Student: What chemical problem does this site pose for a binder? It seems to mix greasy and charged surfaces.

Tutor: That is the difficulty. Aromatic side chains want nonpolar or flat partners, while nearby arginines and acids want opposite charges, so a binder must switch chemistry over short distances. The target is a transglycosylase SLT domain-containing protein from an Acidobacteriota bacterium. The structures here are computer models, and each verdict on binding is read from them, not measured at the bench.

Student: These are the chains, each numbered from its first residue.
Target sequence: MDSLLKTFNVDQARRNRVAQAIVSSSRKHNVDARLIASVMIVESRGNPFAISHSDAVGIMQIHVPTWAQTLDEEGINLFKIEDNVDFGVRILKHYVEQYGHDEGIKRYNGWNIGDPESAQNAEAYLRKVQRVYLSAIPTQ
Starting binder, a 94-residue minibinder and the first parent: MKLTFEEQAEAYNKNRKPLKRKTKKPSKKFKAKAKKAVNRLMKEAADLTDEEFDDFLEEEPAKLLKKLGSKGAYYIEEVMKKLIAKRKKLKKKQ

Predicted starting complex, target first:
């Protein structure tokens, strides 16, 4: 875990805390830790303060308008690394279990099936996640 | 109306529009406001331990987002980035 985060320049001061959050959420939710790290790297490169123009917040880029009800009810602080990673893993798990590995990753980015531009963006996103994921597997 | 976790996840994909990158340069007024905020937060954090500072980093951007909304996203990110950089510089001198 730490070597992957180092390769993609996750801030050294937070790298260990980020790695521990990923491993903890991986074990809690039974989701591949390398996949979690790969998604996080594509979304924010480990930046807990990232905020997109569409109100995606934090290290896993949680879309606040979509999730506001659950975030409020559970008291989730999206700027807390552990809360953000855990919630992001819950979302990723839902999509991967419902739609399979590759389609689940696409849906994490946001995939409106009725919109061809959305499909292109989702495919590009999947390729980015796959590139990071494969960089963590030793080459033969 | 209350939605389940699953219903929220499906709504996200149903109405999601493609994200377009926008570059917006901050004004001089924005930069001055950000600098004032960083100086204030540095004073508030002056005597915090590293553990207390980590808690501070979690609470301050949440407060700023609640106050400013998503229009303040670039401001919040810039303020937190500068705050962290200033604290690291101060810690090196110690």
């Amino acid at each position: 875990m730490d070597s992957l985060l180092k390769t993609f320049n996750v801030d050294q001061a937070r790298r260990n805390r980020v790695a521990q959050a990923i491993v903890s959420s991986s074990r809690k939710h039974n989701v591949d830790a390398r996949l979690i790290a790969s998604v996080m790297i594509v979304e924010s490169r480990g930046n807990p303060f990232a905020i997109s123009h569409s109100d995606a917040v934090g290290i896993m880029q949680i879309h606040v308008p979509t999730w506001a009800q659950t975030l409020d009810e559970e008291g989730i602080n999206l700027f807390k690394i552990e809360d953000n990673v855990d919630f992001g893993v819950r979302i990723l798990k839902h999509y991967v279990e419902q739609y399979g590995h590759d389609e689940g990753i696409k849906r994490y980015n946001g995939w409106n099936i009725g919109d061809p531009e959305s499909a292109q963006n989702a495919e590009a996103y999947l390729r980015k996640v796959q590139r990071v994921y494969l960089s963590a597997i030793p080459t033969q | 109306m209350k939605l389940t976790f699953e219903e929220q996840a499906e709504a996200y994909n149903k109405n999601r529009k493609p994200l377009k990158r926008k570059t917006k340069k901050p004004s001089k007024k924005f930069k001055a406001k950000a600098k004032k905020a960083v100086n204030r937060l540095m004073k508030e954090a002056a005597d915090l331990t590293d553990e207390e500072f980590d808690d501070f980093l979690e609470e301050e951007p949440a407060k700023l987002l609640k106050k400013l909304g998503s229009k303040g996203a670039y401001y919040i990110e810039e303020v937190m980035k500068k705050l962290i950089a200033k604290r690291k510089k101060l810690k090196k001198k110690q």

Student: Trial 1 is D to A at position 54, on the binder's helix 3. Which better describes the variant: a stronger binder than the parent, or a weaker one?

Tutor: A weaker one, by prediction, so the parent stays. Binder D54 sits loosely near target R14 and R17, and A54 has no steady contact with the target. The likely cost is a negative charge lost beside two positive ones.

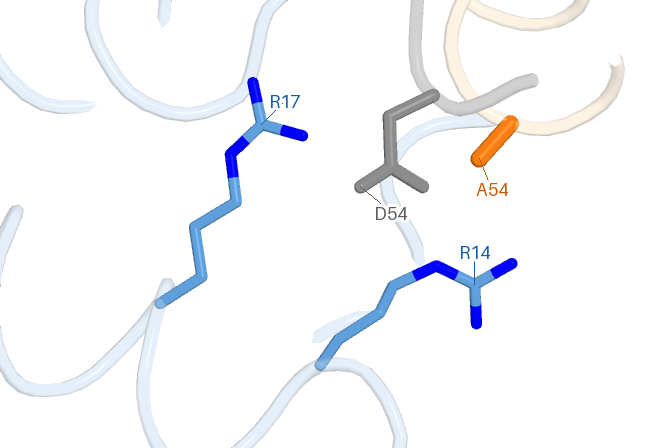
Close-up of D54A with target residues R14 and R17; the old side chain is gray, the new one orange and the target blue. Dashes in these pictures mark polar contacts in a single prediction; the text counts only contacts that most of the models share.

Student: Trial 2 is L to R at position 3, in the loop before helix 1. Would it disrupt binding to the target?

Tutor: No, predicted binding looks undisturbed, and the parent is kept. Residue 3 holds target Q69 through a hydrogen bond from its own backbone, before and after. The side chain probably matters little because it isn't what makes that contact.

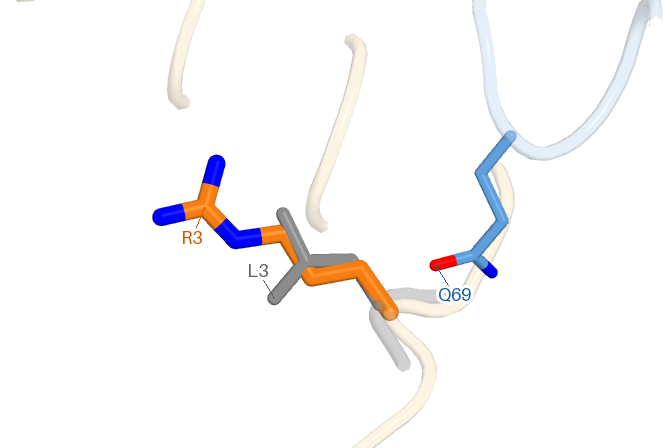
Close-up of L3R with target residue Q69.

Student: Trial 3 combines two mutations: L to Q at position 57 on helix 3, and I to D at position 84 on helix 4. Does the double variant bind more tightly than the parent?

Tutor: Yes, it is predicted to bind more tightly, and it becomes the new parent. Both L57 and I84 lie against target F49, and so do their replacements. D84 also forms a salt bridge with target R14, though it sits near the like-charged D11. That new charge pairing may help, but this trial alone can't divide the credit between the two mutations.

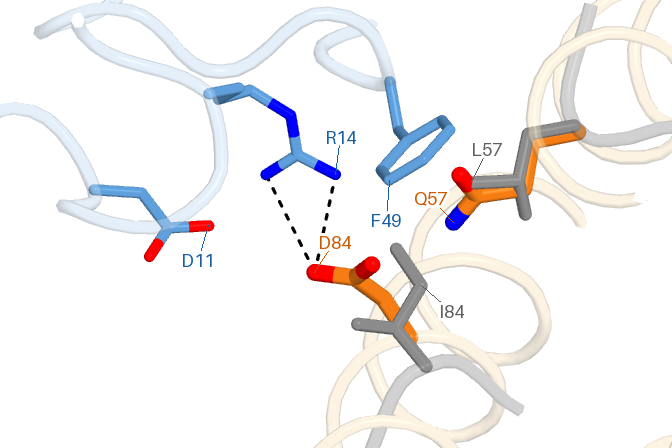
Close-up of L57Q and I84D with target residues D11, R14 and F49.

Student: Trial 4 is Y to H at position 12, on helix 1. A stronger binder than the parent, or a weaker one?

Tutor: Neither; the model rates it equivalent, so the parent stays. Y12 touches target H63, T66, N109 and G110, and its side chain hydrogen-bonds to the backbone of N109. H12 keeps H63 and T66 and gains a hydrogen bond to T66, but gives up N109 and G110. The new polar contact may offset the lost ones.

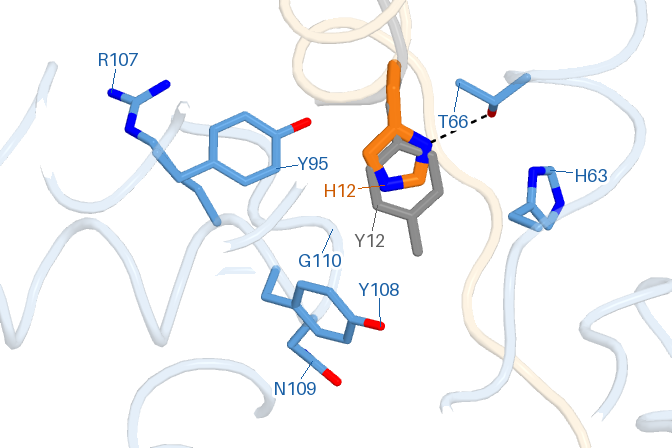
Close-up of Y12H with target residues H63, T66, Y95, R107, Y108, N109 and G110.

Student: Trial 5 is E to D at position 77, on helix 4. The charge is the same and the side chain shorter. Would that disrupt binding?

Tutor: Yes, predicted binding is weakened, and the parent is kept. E77 hydrogen-bonds to target N47 and to the backbone of I51, and lies against F49 and A50. D77 keeps only loose contact with N47 and F49. The shorter side chain probably can't reach what glutamate reaches.

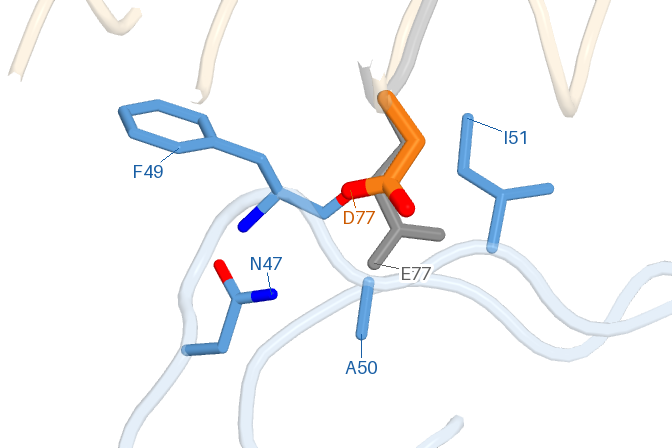
Close-up of E77D with target residues N47, F49, A50 and I51.

Student: Trial 6 pairs F to M at position 5, on helix 1, with E to L at position 59, on helix 3. Does this variant bind more tightly than the parent?

Tutor: No; predicted binding is weaker, and the parent stays. M5 touches the same target residues as F5: W67, F87, R90 and I91. Residue 59 is only loosely near target N77 either way. Elsewhere, binder Y12 loses its contacts with N109 and G110. Swapping a flat aromatic ring for a flexible chain may hurt, but the two mutations came together, so neither can be blamed.

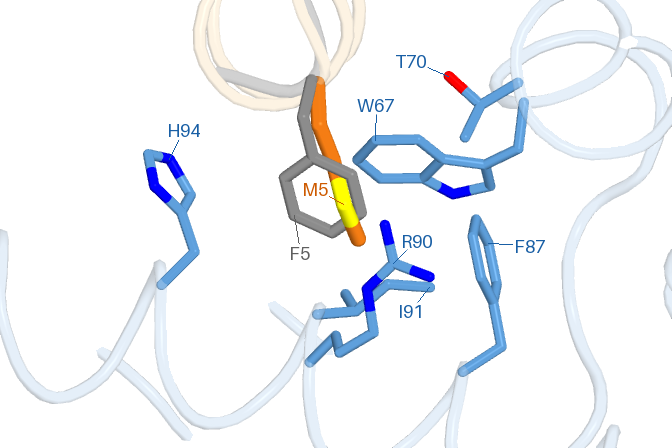
Close-up of F5M with target residues W67, T70, F87, R90, I91 and H94.

Student: Trial 7 is P to E at position 61, on helix 3. Stronger than the parent, or weaker?

Tutor: Weaker, according to the prediction, so the parent is unchanged. P61 rests against target F79, while E61 touches both F49 and F79. More contact doesn't mean better contact: a charged side chain is probably a poor match for two phenylalanines.

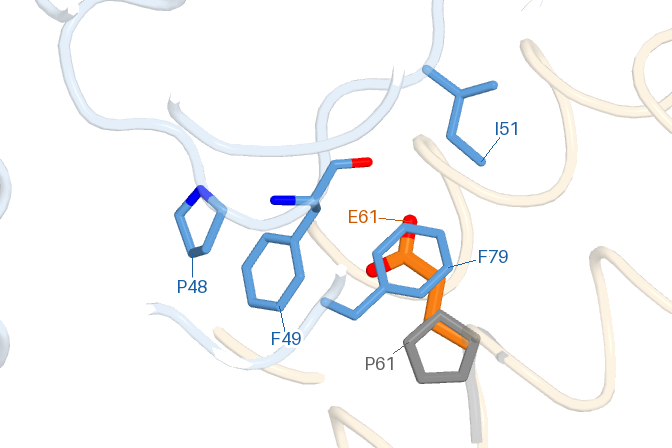
Close-up of P61E with target residues P48, F49, I51 and F79.

Student: Trial 8 returns to position 3, this time with L to K. Would that disrupt binding?

Tutor: No, the model again sees no real change, and the parent stays. The backbone hydrogen bond to target Q69 survives, as it does with arginine. The side chain here seems largely free to vary.

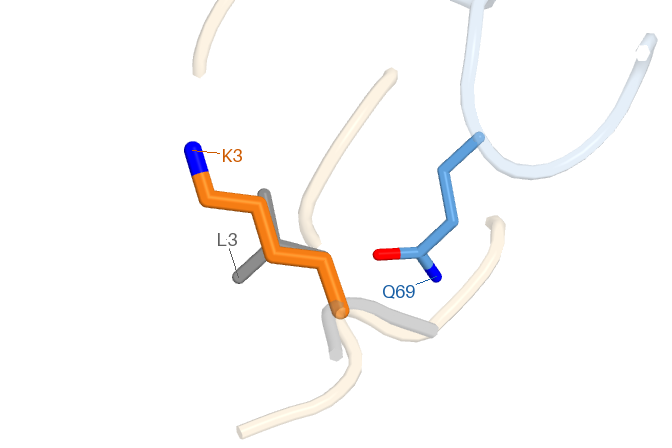
Close-up of L3K with target residue Q69.

Student: Trial 9 is E to R at position 77, on helix 4. Does the variant bind more tightly than the parent?

Tutor: No; it is predicted to bind far more weakly, and the parent is kept. R77 still hydrogen-bonds to the backbone of target I51, but the hydrogen bond to N47 and the contacts with F49 and A50 are gone. Binder A73 also loses its contact with I51. A larger, oppositely charged side chain probably doesn't fit where glutamate did.

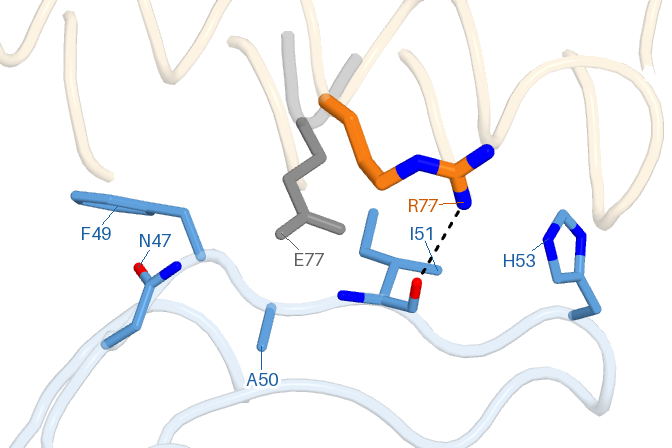
Close-up of E77R with target residues N47, F49, A50, I51 and H53.

Student: Trial 10 is R to Y at position 16, in the loop after helix 1. A stronger binder, or a weaker one?

Tutor: A stronger one, by prediction, and the new parent. R16 touches target G110 and hydrogen-bonds to N112 through its backbone. Y16 loses that bond but lies against N109, G110 and S118, and binder P18 now reaches N121. An aromatic ring probably covers this patch better than arginine's flexible chain.

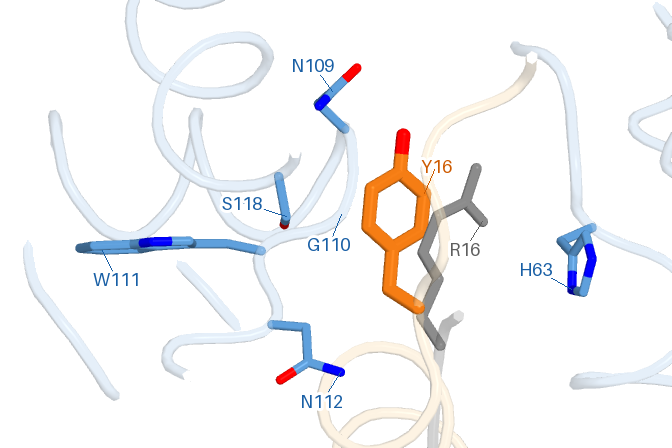
Close-up of R16Y with target residues H63, N109, G110, W111, N112 and S118.

Student: Trial 11 is D to I at position 84, which restores the starting residue there. Would it disrupt binding?

Tutor: Yes, binding is predicted to weaken, so the parent stays. I84 rests against target F49, but the salt bridge from D84 to R14 disappears. This isolates one half of the earlier pair: in this parent, aspartate is favored over isoleucine, probably for its charge opposite R14.

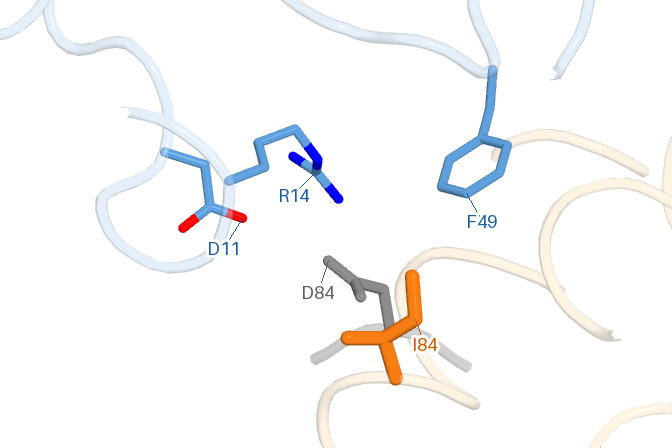
Close-up of D84I with target residues D11, R14 and F49.

Student: Trial 12 is Q to A at position 57, on helix 3. Does it bind more tightly than the parent?

Tutor: No; predicted binding is far weaker, and the parent is kept. Q57 lies against target F49, and A57 only grazes it. Nearby, binder E58 and A62 lose contact with F79, and E77 loses its hydrogen bond to N47. Alanine is probably too short to fill the space.

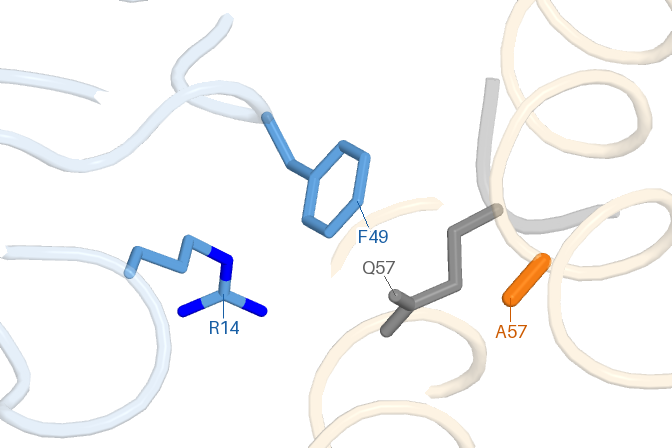
Close-up of Q57A with target residues R14 and F49.

Student: Trial 13 is K to Y at position 2, in the loop before helix 1. Stronger than the parent, or weaker?

Tutor: Neither; the two are predicted to bind equivalently, and the parent stays. Both K2 and Y2 rest against target Q69, so the main contact is simply preserved.

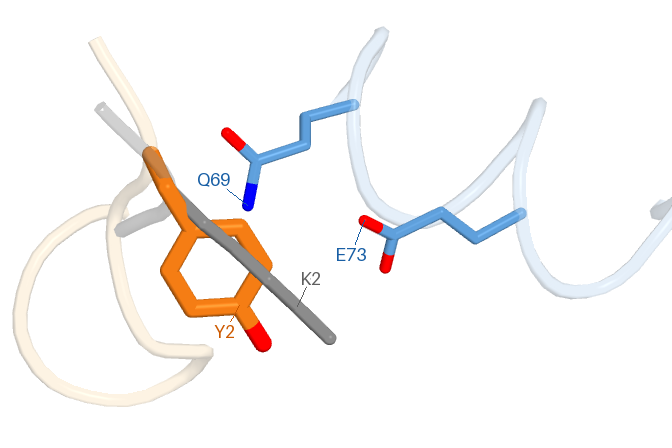
Close-up of K2Y with target residues Q69 and E73.

Student: Trial 14 is R to A at position 21, in the loop after helix 1. Would losing that long side chain disrupt binding?

Tutor: No, binding looks undisturbed in the model, and the parent is kept. R21 is only loosely near target S52 and H53, and A21 is just as loosely near H53. With so little contact to begin with, there is probably little to lose.

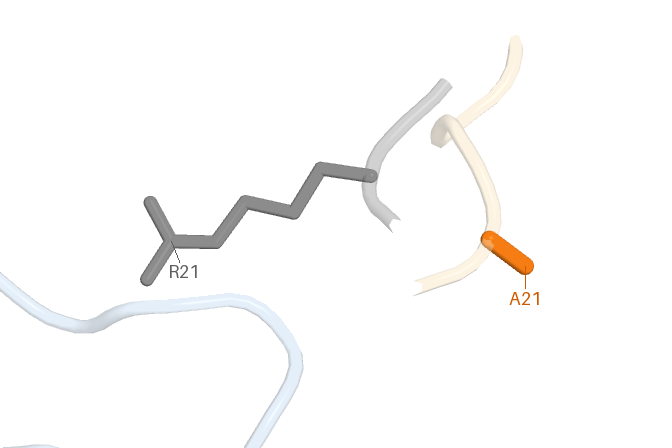
Close-up of R21A, with the old binder laid onto the new pose and no target residue close enough to be drawn.

Student: Trial 15 is P to A at position 61, on helix 3. Does this variant bind more tightly than the parent?

Tutor: Yes, it is predicted to bind more tightly, and it becomes the new parent. A61 touches target F49 as well as F79, which P61 touches alone. Around it, binder D54 forms a salt bridge with R17 and L65 reaches V57, though E77 loses its hydrogen bond to N47. E61 met the same two phenylalanines and fared worse, so a small, nonpolar side chain probably suits them better than a charged one.

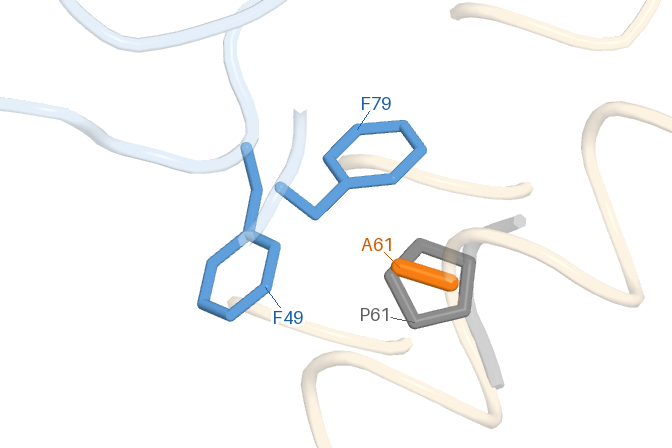
Close-up of P61A with target residues F49 and F79.

Student: Trial 16 is E to D at position 58, on helix 3. A stronger binder than the parent, or a weaker one?

Tutor: Neither; predicted binding is about equal, so the parent stays. Both acids form a salt bridge with target R17 and touch F79 and K80. D58 loses contact with F49 but gains a backbone hydrogen bond to N77. Keeping the negative charge is probably what counts.

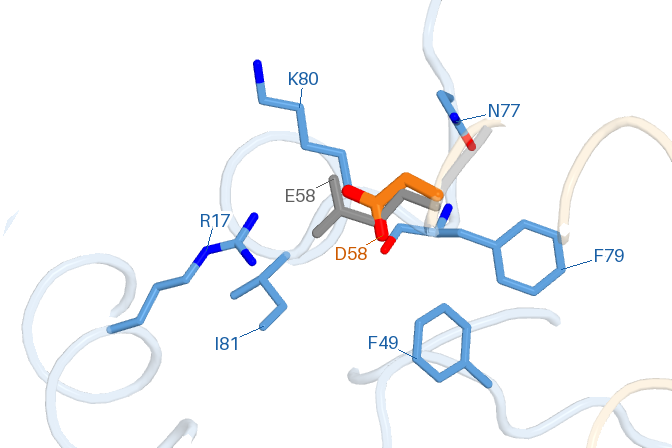
Close-up of E58D with target residues R17, F49, N77, F79, K80 and I81.

Student: Trial 17 is Y to H at position 16, in the loop after helix 1. Would it disrupt binding?

Tutor: No, the prediction shows essentially no change, and the parent is kept. Y16 lies against target N109, G110 and S118. H16 keeps G110 and hydrogen-bonds to S118. Both are aromatic and can meet this patch, which may explain the tie.

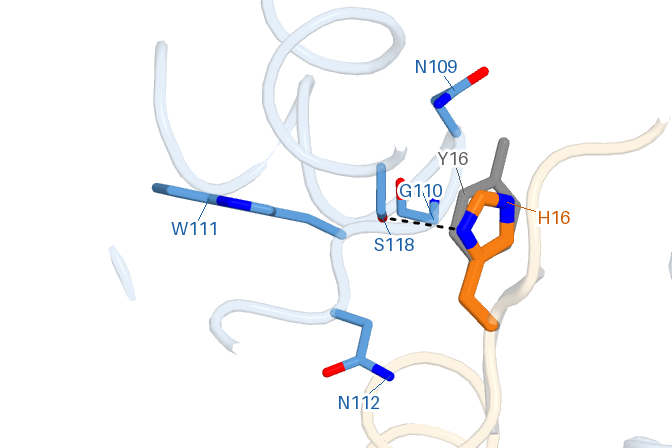
Close-up of Y16H with target residues N109, G110, W111, N112 and S118.

Student: Which design comes out best overall?

Tutor: The parent set by P61A. It carries R16Y, L57Q, P61A and I84D, and is predicted to bind far better than the starting design.
Best design: MKLTFEEQAEAYNKNYKPLKRKTKKPSKKFKAKAKKAVNRLMKEAADLTDEEFDDFQEEEAAKLLKKLGSKGAYYIEEVMKKLDAKRKKLKKKQ

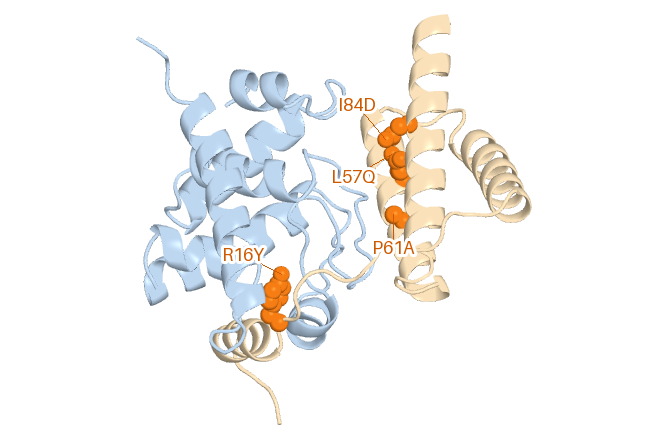
The whole final complex, target pale blue and binder pale orange, with the side chains that differ from the start as orange spheres.

Student: So what does this target want from a binder?

Tutor: The predictions favor matching each patch with its own chemistry. Near target R14 and R17, they favor acids: aspartate at binder positions 54 and 84, and either acid at 58. Around F49 and F79, they favor a small nonpolar residue at 61, with alanine ahead of proline and glutamate behind both. Position 57 needs reach, since glutamine far outdoes alanine, but glutamine was never compared with leucine on its own. Position 77 wants glutamate: aspartate is too short, and arginine is much worse.

At the other end, position 16 favors an aromatic side chain, tyrosine or histidine, against N109, G110 and S118. Position 12 accepts either of those too. F5 covers W67, F87 and I91 and looks worth keeping, though its only test came with a second mutation. Positions 2, 3 and 21 tolerate the changes tried.

What to avoid is trimming a side chain that fills space, putting a charge against the phenylalanines at 61, or removing an acid that faces the arginines. Counting contacts isn't enough; their chemistry has to match.